Client: The target is the DUF5405 domain-containing protein from Morganellaceae.

Target sequence: MTLDPKDGVYISGTAFAIQRHVDEDSKAVQWRLLQINKLARCYELVCCHSDPWLLAIELTSYHVNRVKGKGIKSLDVYRQTVDVISRRCETAINALRPETLGGALNV

Starting nanobody, numbered sequentially: EVQLQASGGGLVQAGGSLRLSCAASRSLFDFVIMGWYRQAPGKQRELVASIISDGDTDYPDSVKGRFAISRDNAENTVYLQMNSLKPEDTAVYYCNTWGDYGRDFWGQGTQVTVSS

Predicted starting complex, target first:
């Protein structure tokens, strides 16, 4: 799938994007974590949650594990990874939240 | 719009080296994939190197071990180091970015000619 700027934001410096999907009929909101398939040049669904902060946790965990998988054993690098990824997720989630216009969501 | 300016091509003897550069008009962190492709006369354009914004690289078997893609985020420039060049590497080389909401952007080609 391609990323639509109306409901999706690429997470800079990663191979992931966040999408806030609203079902056209039910108006139900589903937050999606998408990962690039670089051969197919498309985004693929990894997971979804009703709470977008769980996506931030998933993505942060993924990147810490990736650093460990590269053989890096440094608490400072792990802390930096958490800080960078969580901040970028927060920015993306906030960009996708509706304003307070008629909404139940508080940012 | 994204503008990509490729340079560094030329004539080189077999066994020689060249370094191609591709300057982007904006931050490389805005793209998911950056890559180098080549097209020889009468052939389809083929991937020769790619780098994802997270640092992962990929190469086809035909160039693996001889070519290396890298980036300089401060200069918004992607490089292709080509070593142990062979006549079959003769082609027009293009740089490409992908990920601006699913769009590809292509630079102008730079000719690489490897003489025997």
């Amino acid at each position: 799938m391609t990323l639509d700027p109306k409901d999706g934001v690429y997470i800079s410096g990663t191979a992931f994007a966040i999408q806030r999907h609203v079902d056209e009929d039910s108006k139900a909101v589903q937050w999606r974590l998408l990962q690039i398939n670089k051969l197919a040049r498309c985004y693929e669904l990894v997971c979804c949650h009703s709470d977008p902060w769980l996506l931030a946790i998933e993505l942060t965990s993924y990147h810490v594990n990736r650093v460990k998988g590269k053989g890096i054993k440094s608490l400072d690098v792990y802390r930096q990874t958490v800080d960078v990824i969580s901040r970028r997720c927060e920015t993306a989630i906030n960009a996708l939240r509706p304003e307070t216009l008629g909404g139940a969501l508080n940012v | 719009e994204v503008q990509l300016q490729a340079s560094g091509g030329g004539l080189v003897q077999a066994g020689g080296s060249l370094r191609l550069s591709c300057a982007a008009s904006r931050s490389l962190f805005d793209f998911v994939i950056m890559g180098w492709y080549r097209q020889a006369p009468g052939k389809q354009r083929e991937l020769v190197a790619s780098i994802i914004s997270d640092g992962d690289t990929d190469y086809p078997d035909s160039v693996k071990g001889r070519f290396a893609i890298s980036r300089d985020n401060a200069e918004n420039t992607v490089y292709l180091q080509m070593n142990s060049l062979k006549p079959e590497d003769t082609a027009v080389y293009y740089c490409n970015t992908w990920g601006d909401y699913g769009r590809d952007f292509w630079g102008q080609g730079t000719q690489v000619t490897v003489s025997s």

Consultant: All structures and binding effects discussed here are computed rather than measured.

Client: What does V32P do in the binder's CDR1, where valine rests against target Y10 and I36?

Consultant: It is predicted to be neutral, so valine stays. Proline touches the same two residues, suggesting that either small nonpolar side chain fits.

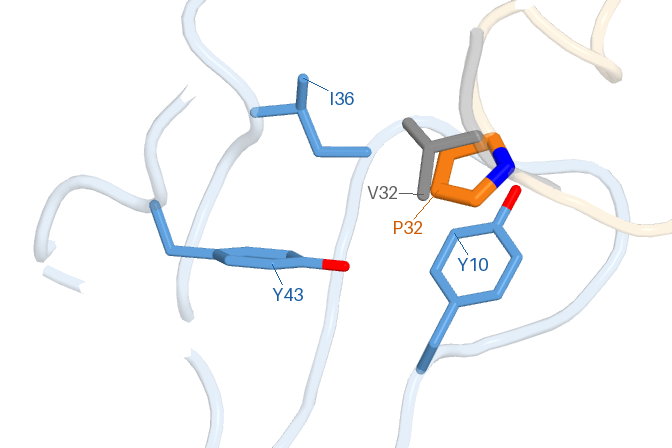
V32P beside target Y10, I36 and Y43, with the old side chain gray, the new one orange and the target's residues blue. The close-ups each come from a single predicted structure, whose polar contacts are dashed; the text follows the consensus of the predictions, so the two can differ.

Client: And N96S in CDR3? The asparagine hydrogen-bonds to target R41.

Consultant: This mutation is expected to reduce affinity. No reliable binding mode emerges, perhaps because serine is too short to reach the arginine.

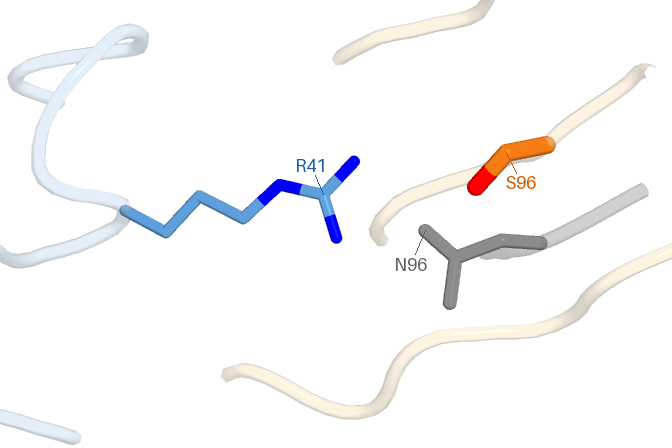
N96S near target R41.

Client: How about F31W with S53W? F31 in CDR1 grazes target Y10, while S53 in CDR2 sits against target G13 and hydrogen-bonds to Y10 and the T14 backbone.

Consultant: The pair is computed to be unfavorable, and its placement is uncertain. Tryptophan may crowd the target's loop, though neither mutation can be blamed individually.

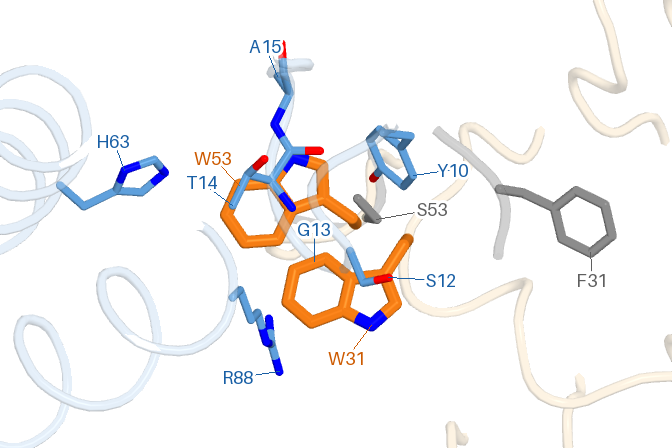
F31W and S53W laid onto the earlier design's pose, near target Y10, G13 and T14.

Client: W98 in CDR3 lies against target I36, R41, C42 and Y43. What happens with W98E?

Consultant: It is predicted to impair binding, leaving no trustworthy pose. Glutamate might seem a natural partner for R41, but burying its charge in this partly nonpolar patch is probably costly.

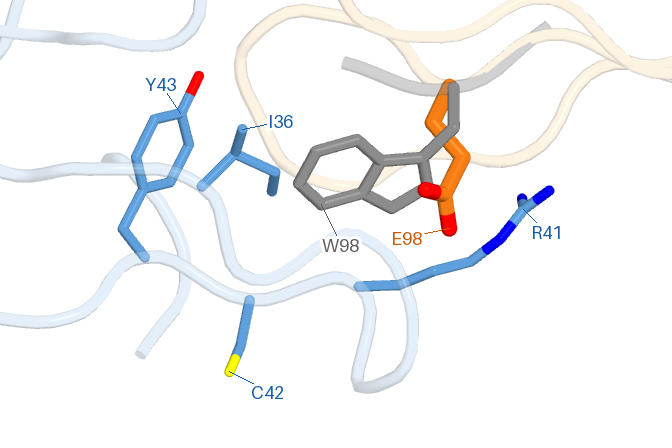
W98E laid onto the earlier design's pose, near target I36, R41, C42 and Y43.

Client: What about S53G, at the serine that hydrogen-bonds to target Y10 and T14?

Consultant: That is predicted to be beneficial, and this mutant becomes the current lead. Glycine only brushes target Y10, G13 and T14. Extra room or backbone freedom may be worth more than the serine's hydrogen bonds.

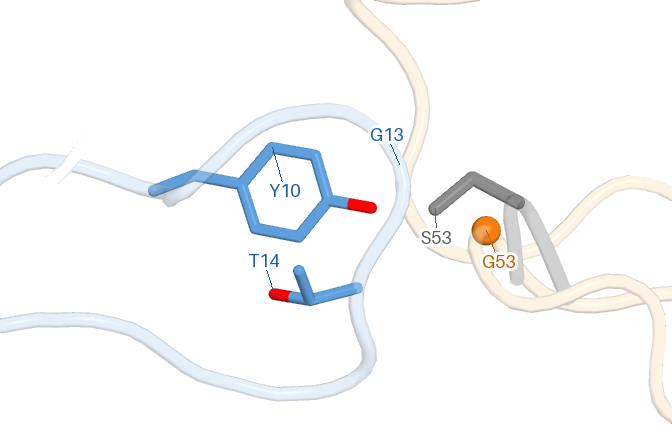
S53G beside target Y10, G13 and T14.

Client: Suppose we combine V32K and Y101L. V32 contacts target Y10 and I36; Y101 in CDR3 covers target L3, D4 and P5 and hydrogen-bonds to the G8 backbone.

Consultant: Together they are expected to reduce affinity sharply, and the complex cannot be modelled reliably. Lysine brings charge to a nonpolar contact and leucine lacks tyrosine's hydroxyl, so either could be responsible.

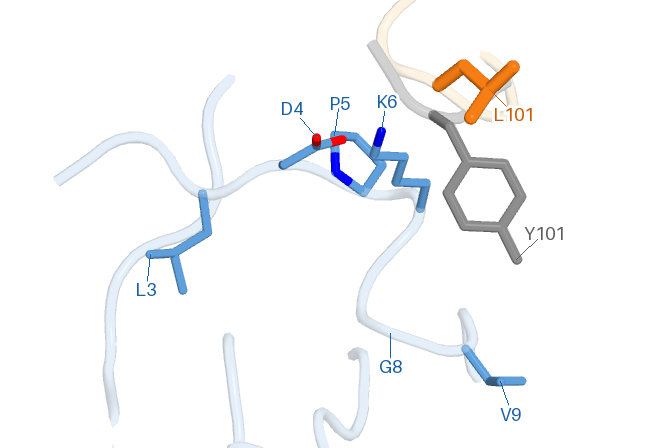
Y101L near target L3, D4, P5 and G8.

Client: And I52E with Y101D? I52 in CDR2 leans on target K38, and Y101 holds the target's N-terminal stretch.

Consultant: This mutant is predicted to be strongly deleterious, again without a dependable pose. Both mutations trade packing surface for negative charge, and aspartate might repel target D4, but their effects cannot be separated.

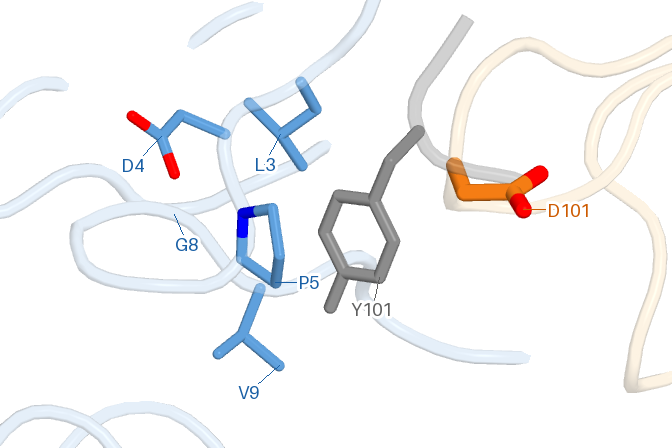
Y101D near target L3, D4, P5 and G8.

Client: What of F29D with D100S? F29 in CDR1 skims target Y10, S12 and G13, and D100 in CDR3 has no persistent contact.

Consultant: The combination is expected to enhance affinity greatly and becomes the current lead, retaining G53. D29 nestles against target S12 and hydrogen-bonds to it, while S100 meets target Y10 and makes a backbone hydrogen bond to Y43. Both positions now engage the target, so the gain could come from either or both.

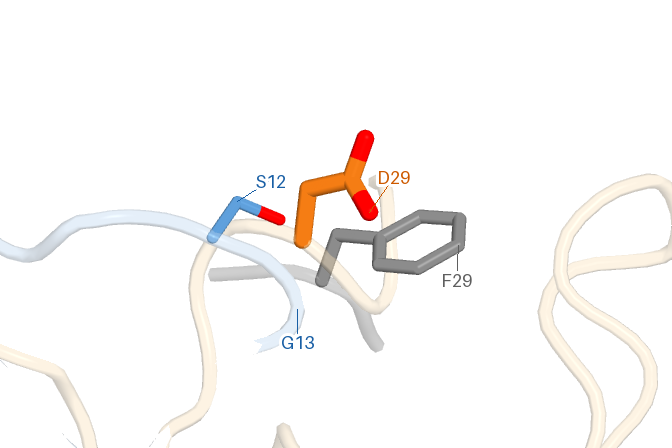
F29D beside target S12 and G13.

Client: How do F31V and Y101I fare? F31 just reaches target Y10, and Y101 spans target L3 to P5 and bonds to G8.

Consultant: They are computed to be unfavorable. V31 still grazes Y10, but I101 keeps only P5. Binder D29 also trades its packing and hydrogen bond with target S12 for a backbone bond. The lost tyrosine contacts are a plausible cause, though V31 may contribute.

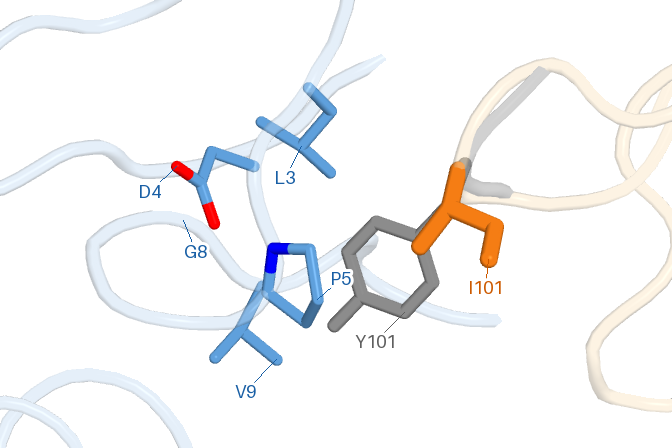
Y101I near target L3, D4, P5 and G8.

Client: D54 in CDR2 contacts target T14 and R66, with a salt bridge and a backbone hydrogen bond to R66. What does D54Y do?

Consultant: It is predicted to be deleterious. Tyrosine settles against target G13 instead, and binder I52 picks up target A15. These contacts apparently cannot replace the charge pairing with R66.

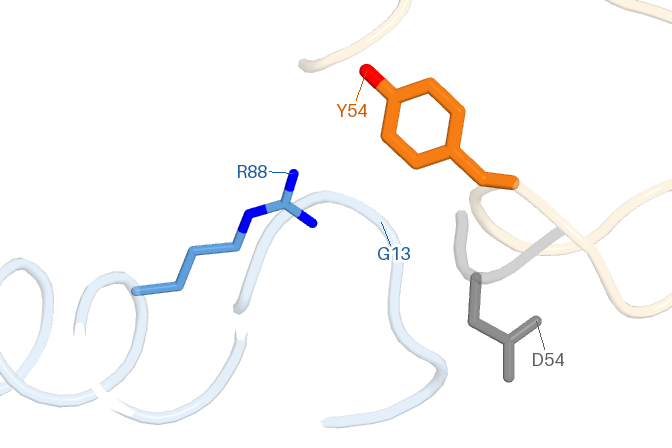
D54Y near target G13 and R88, with the old binder laid onto the new pose.

Client: And I33N in CDR1, where isoleucine rests on target K38?

Consultant: Binding is predicted to be severely impaired. Asparagine hardly reaches K38, binder W98 swaps target Y43 for C42, and binder D29 holds target S12 only through a backbone bond. The nonpolar isoleucine may help seat the neighboring loops.

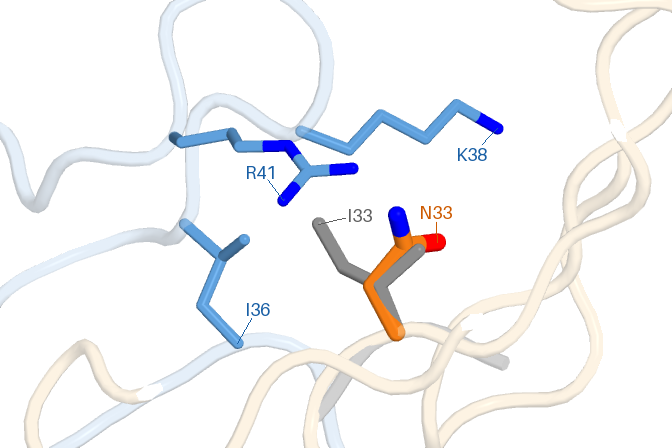
I33N near target I36, K38 and R41.

Client: What about F31Y, given the phenylalanine's faint contact with target Y10?

Consultant: It is expected to reduce affinity. Y31 has no lasting target contact, although binder D29 gains a backbone hydrogen bond to target S12. The contacts do not explain this result well.

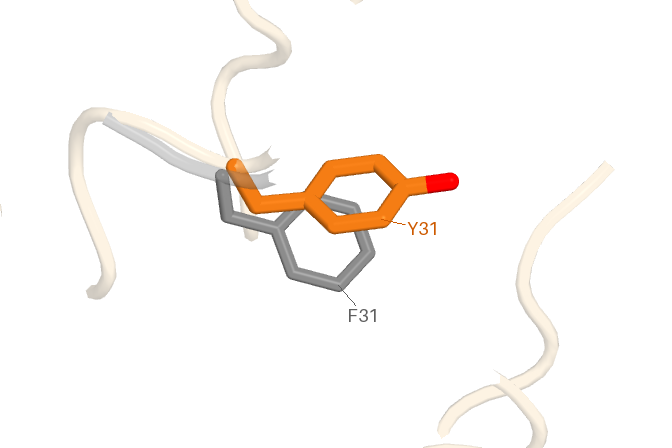
F31Y, with no target residue close enough to be drawn.

Client: S100 touches target Y10 and makes a backbone hydrogen bond to target Y43. How does S100L compare?

Consultant: It is computed to be highly unfavorable. Leucine holds neither contact, and binder Y101 loses its bond to target G8. A small, uncharged residue probably lets CDR3 lie close to the target.

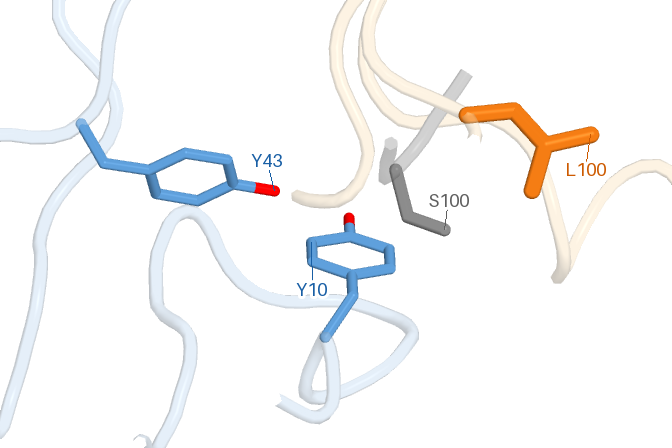
S100L near target Y10 and Y43.

Client: And Y101T alone, replacing the tyrosine on target L3, D4, P5 and G8?

Consultant: The prediction is that it impairs binding. Threonine retains only P5. This isolates position 101 and suggests that tyrosine's broad ring and distant hydroxyl matter, consistent with the paired mutants.

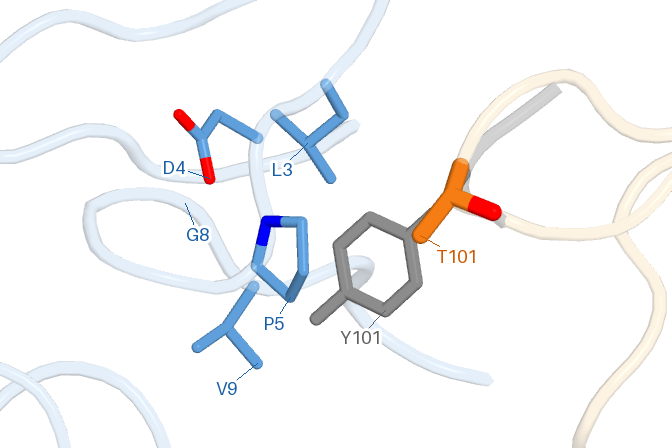
Y101T near target L3, D4, P5 and G8.

Client: What happens with W98L? In the current lead, the tryptophan contacts target I36, R41 and Y43.

Consultant: It is predicted to improve binding, so L98 joins the current lead. Leucine touches only R41, while binder I33 shifts from target K38 onto I36 and R41. Unlike glutamate, leucine keeps the patch nonpolar, and its smaller size may let I33 move in.

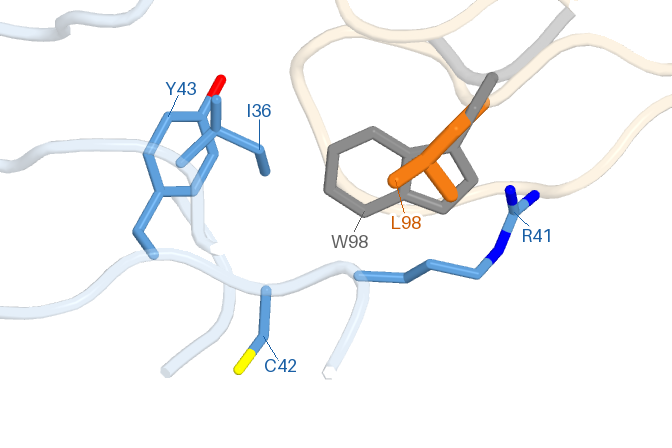
W98L beside target I36, R41, C42 and Y43.

Client: How about D29R with Y101I? D29 hydrogen-bonds to target S12, and Y101 still covers target L3 to P5 and bonds to G8.

Consultant: A large reduction in affinity is expected. R29 merely brushes target Y10 and S12, and I101 keeps L3 and P5 but loses D4 and G8. Both positions give up a hydrogen bond, so both may contribute.

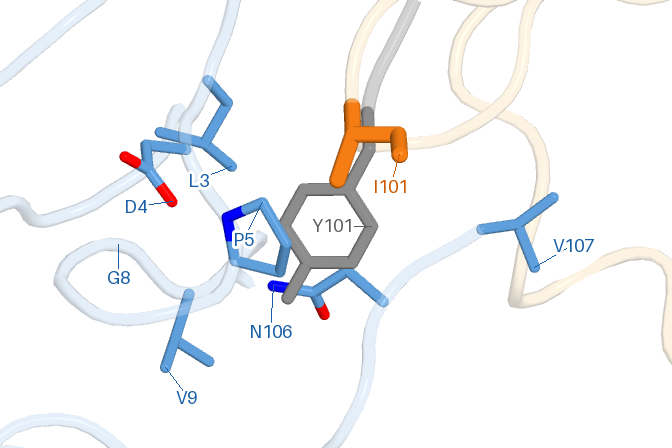
Y101I near target L3, D4, P5 and G8.

Client: Which design comes out best overall?

Consultant: The one carrying F29D, S53G, W98L and D100S. It is predicted to bind far better than the starting nanobody, with a confidently modelled interface.

Final sequence: EVQLQASGGGLVQAGGSLRLSCAASRSLDDFVIMGWYRQAPGKQRELVASIIGDGDTDYPDSVKGRFAISRDNAENTVYLQMNSLKPEDTAVYYCNTLGSYGRDFWGQGTQVTVSS

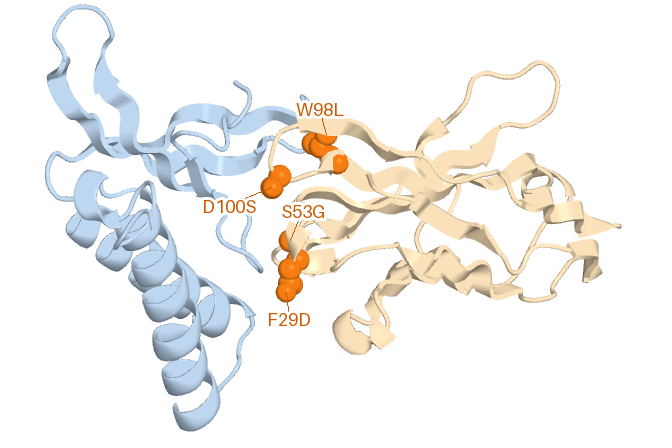
The final complex, with the target pale blue, the binder pale orange and side chains that differ from the start as orange spheres.

Client: So what does this target want from a binder?

Consultant: The predictions favor polar partners for its basic residues. Target R41 takes hydrogen bonds from the binder's framework Y37 and CDR3 N96, plus a salt bridge from D104. Binder D54 pairs with target R66, and D56 with K38, although Y37, D56 and D104 are never varied here.

Around target Y10, I36 and R41, they favor moderately sized nonpolar side chains at binder positions 32, 33 and 98. They also favor glycine at 53, serine at 100, phenylalanine at 31, tyrosine at 101 across the target's N-terminal stretch, and probably aspartate at 29 facing target S12.

They argue against bulk at 100 and possibly 53, polar or charged replacements at 33 and 98, shortening N96 or Y101, and giving up the acid at 54.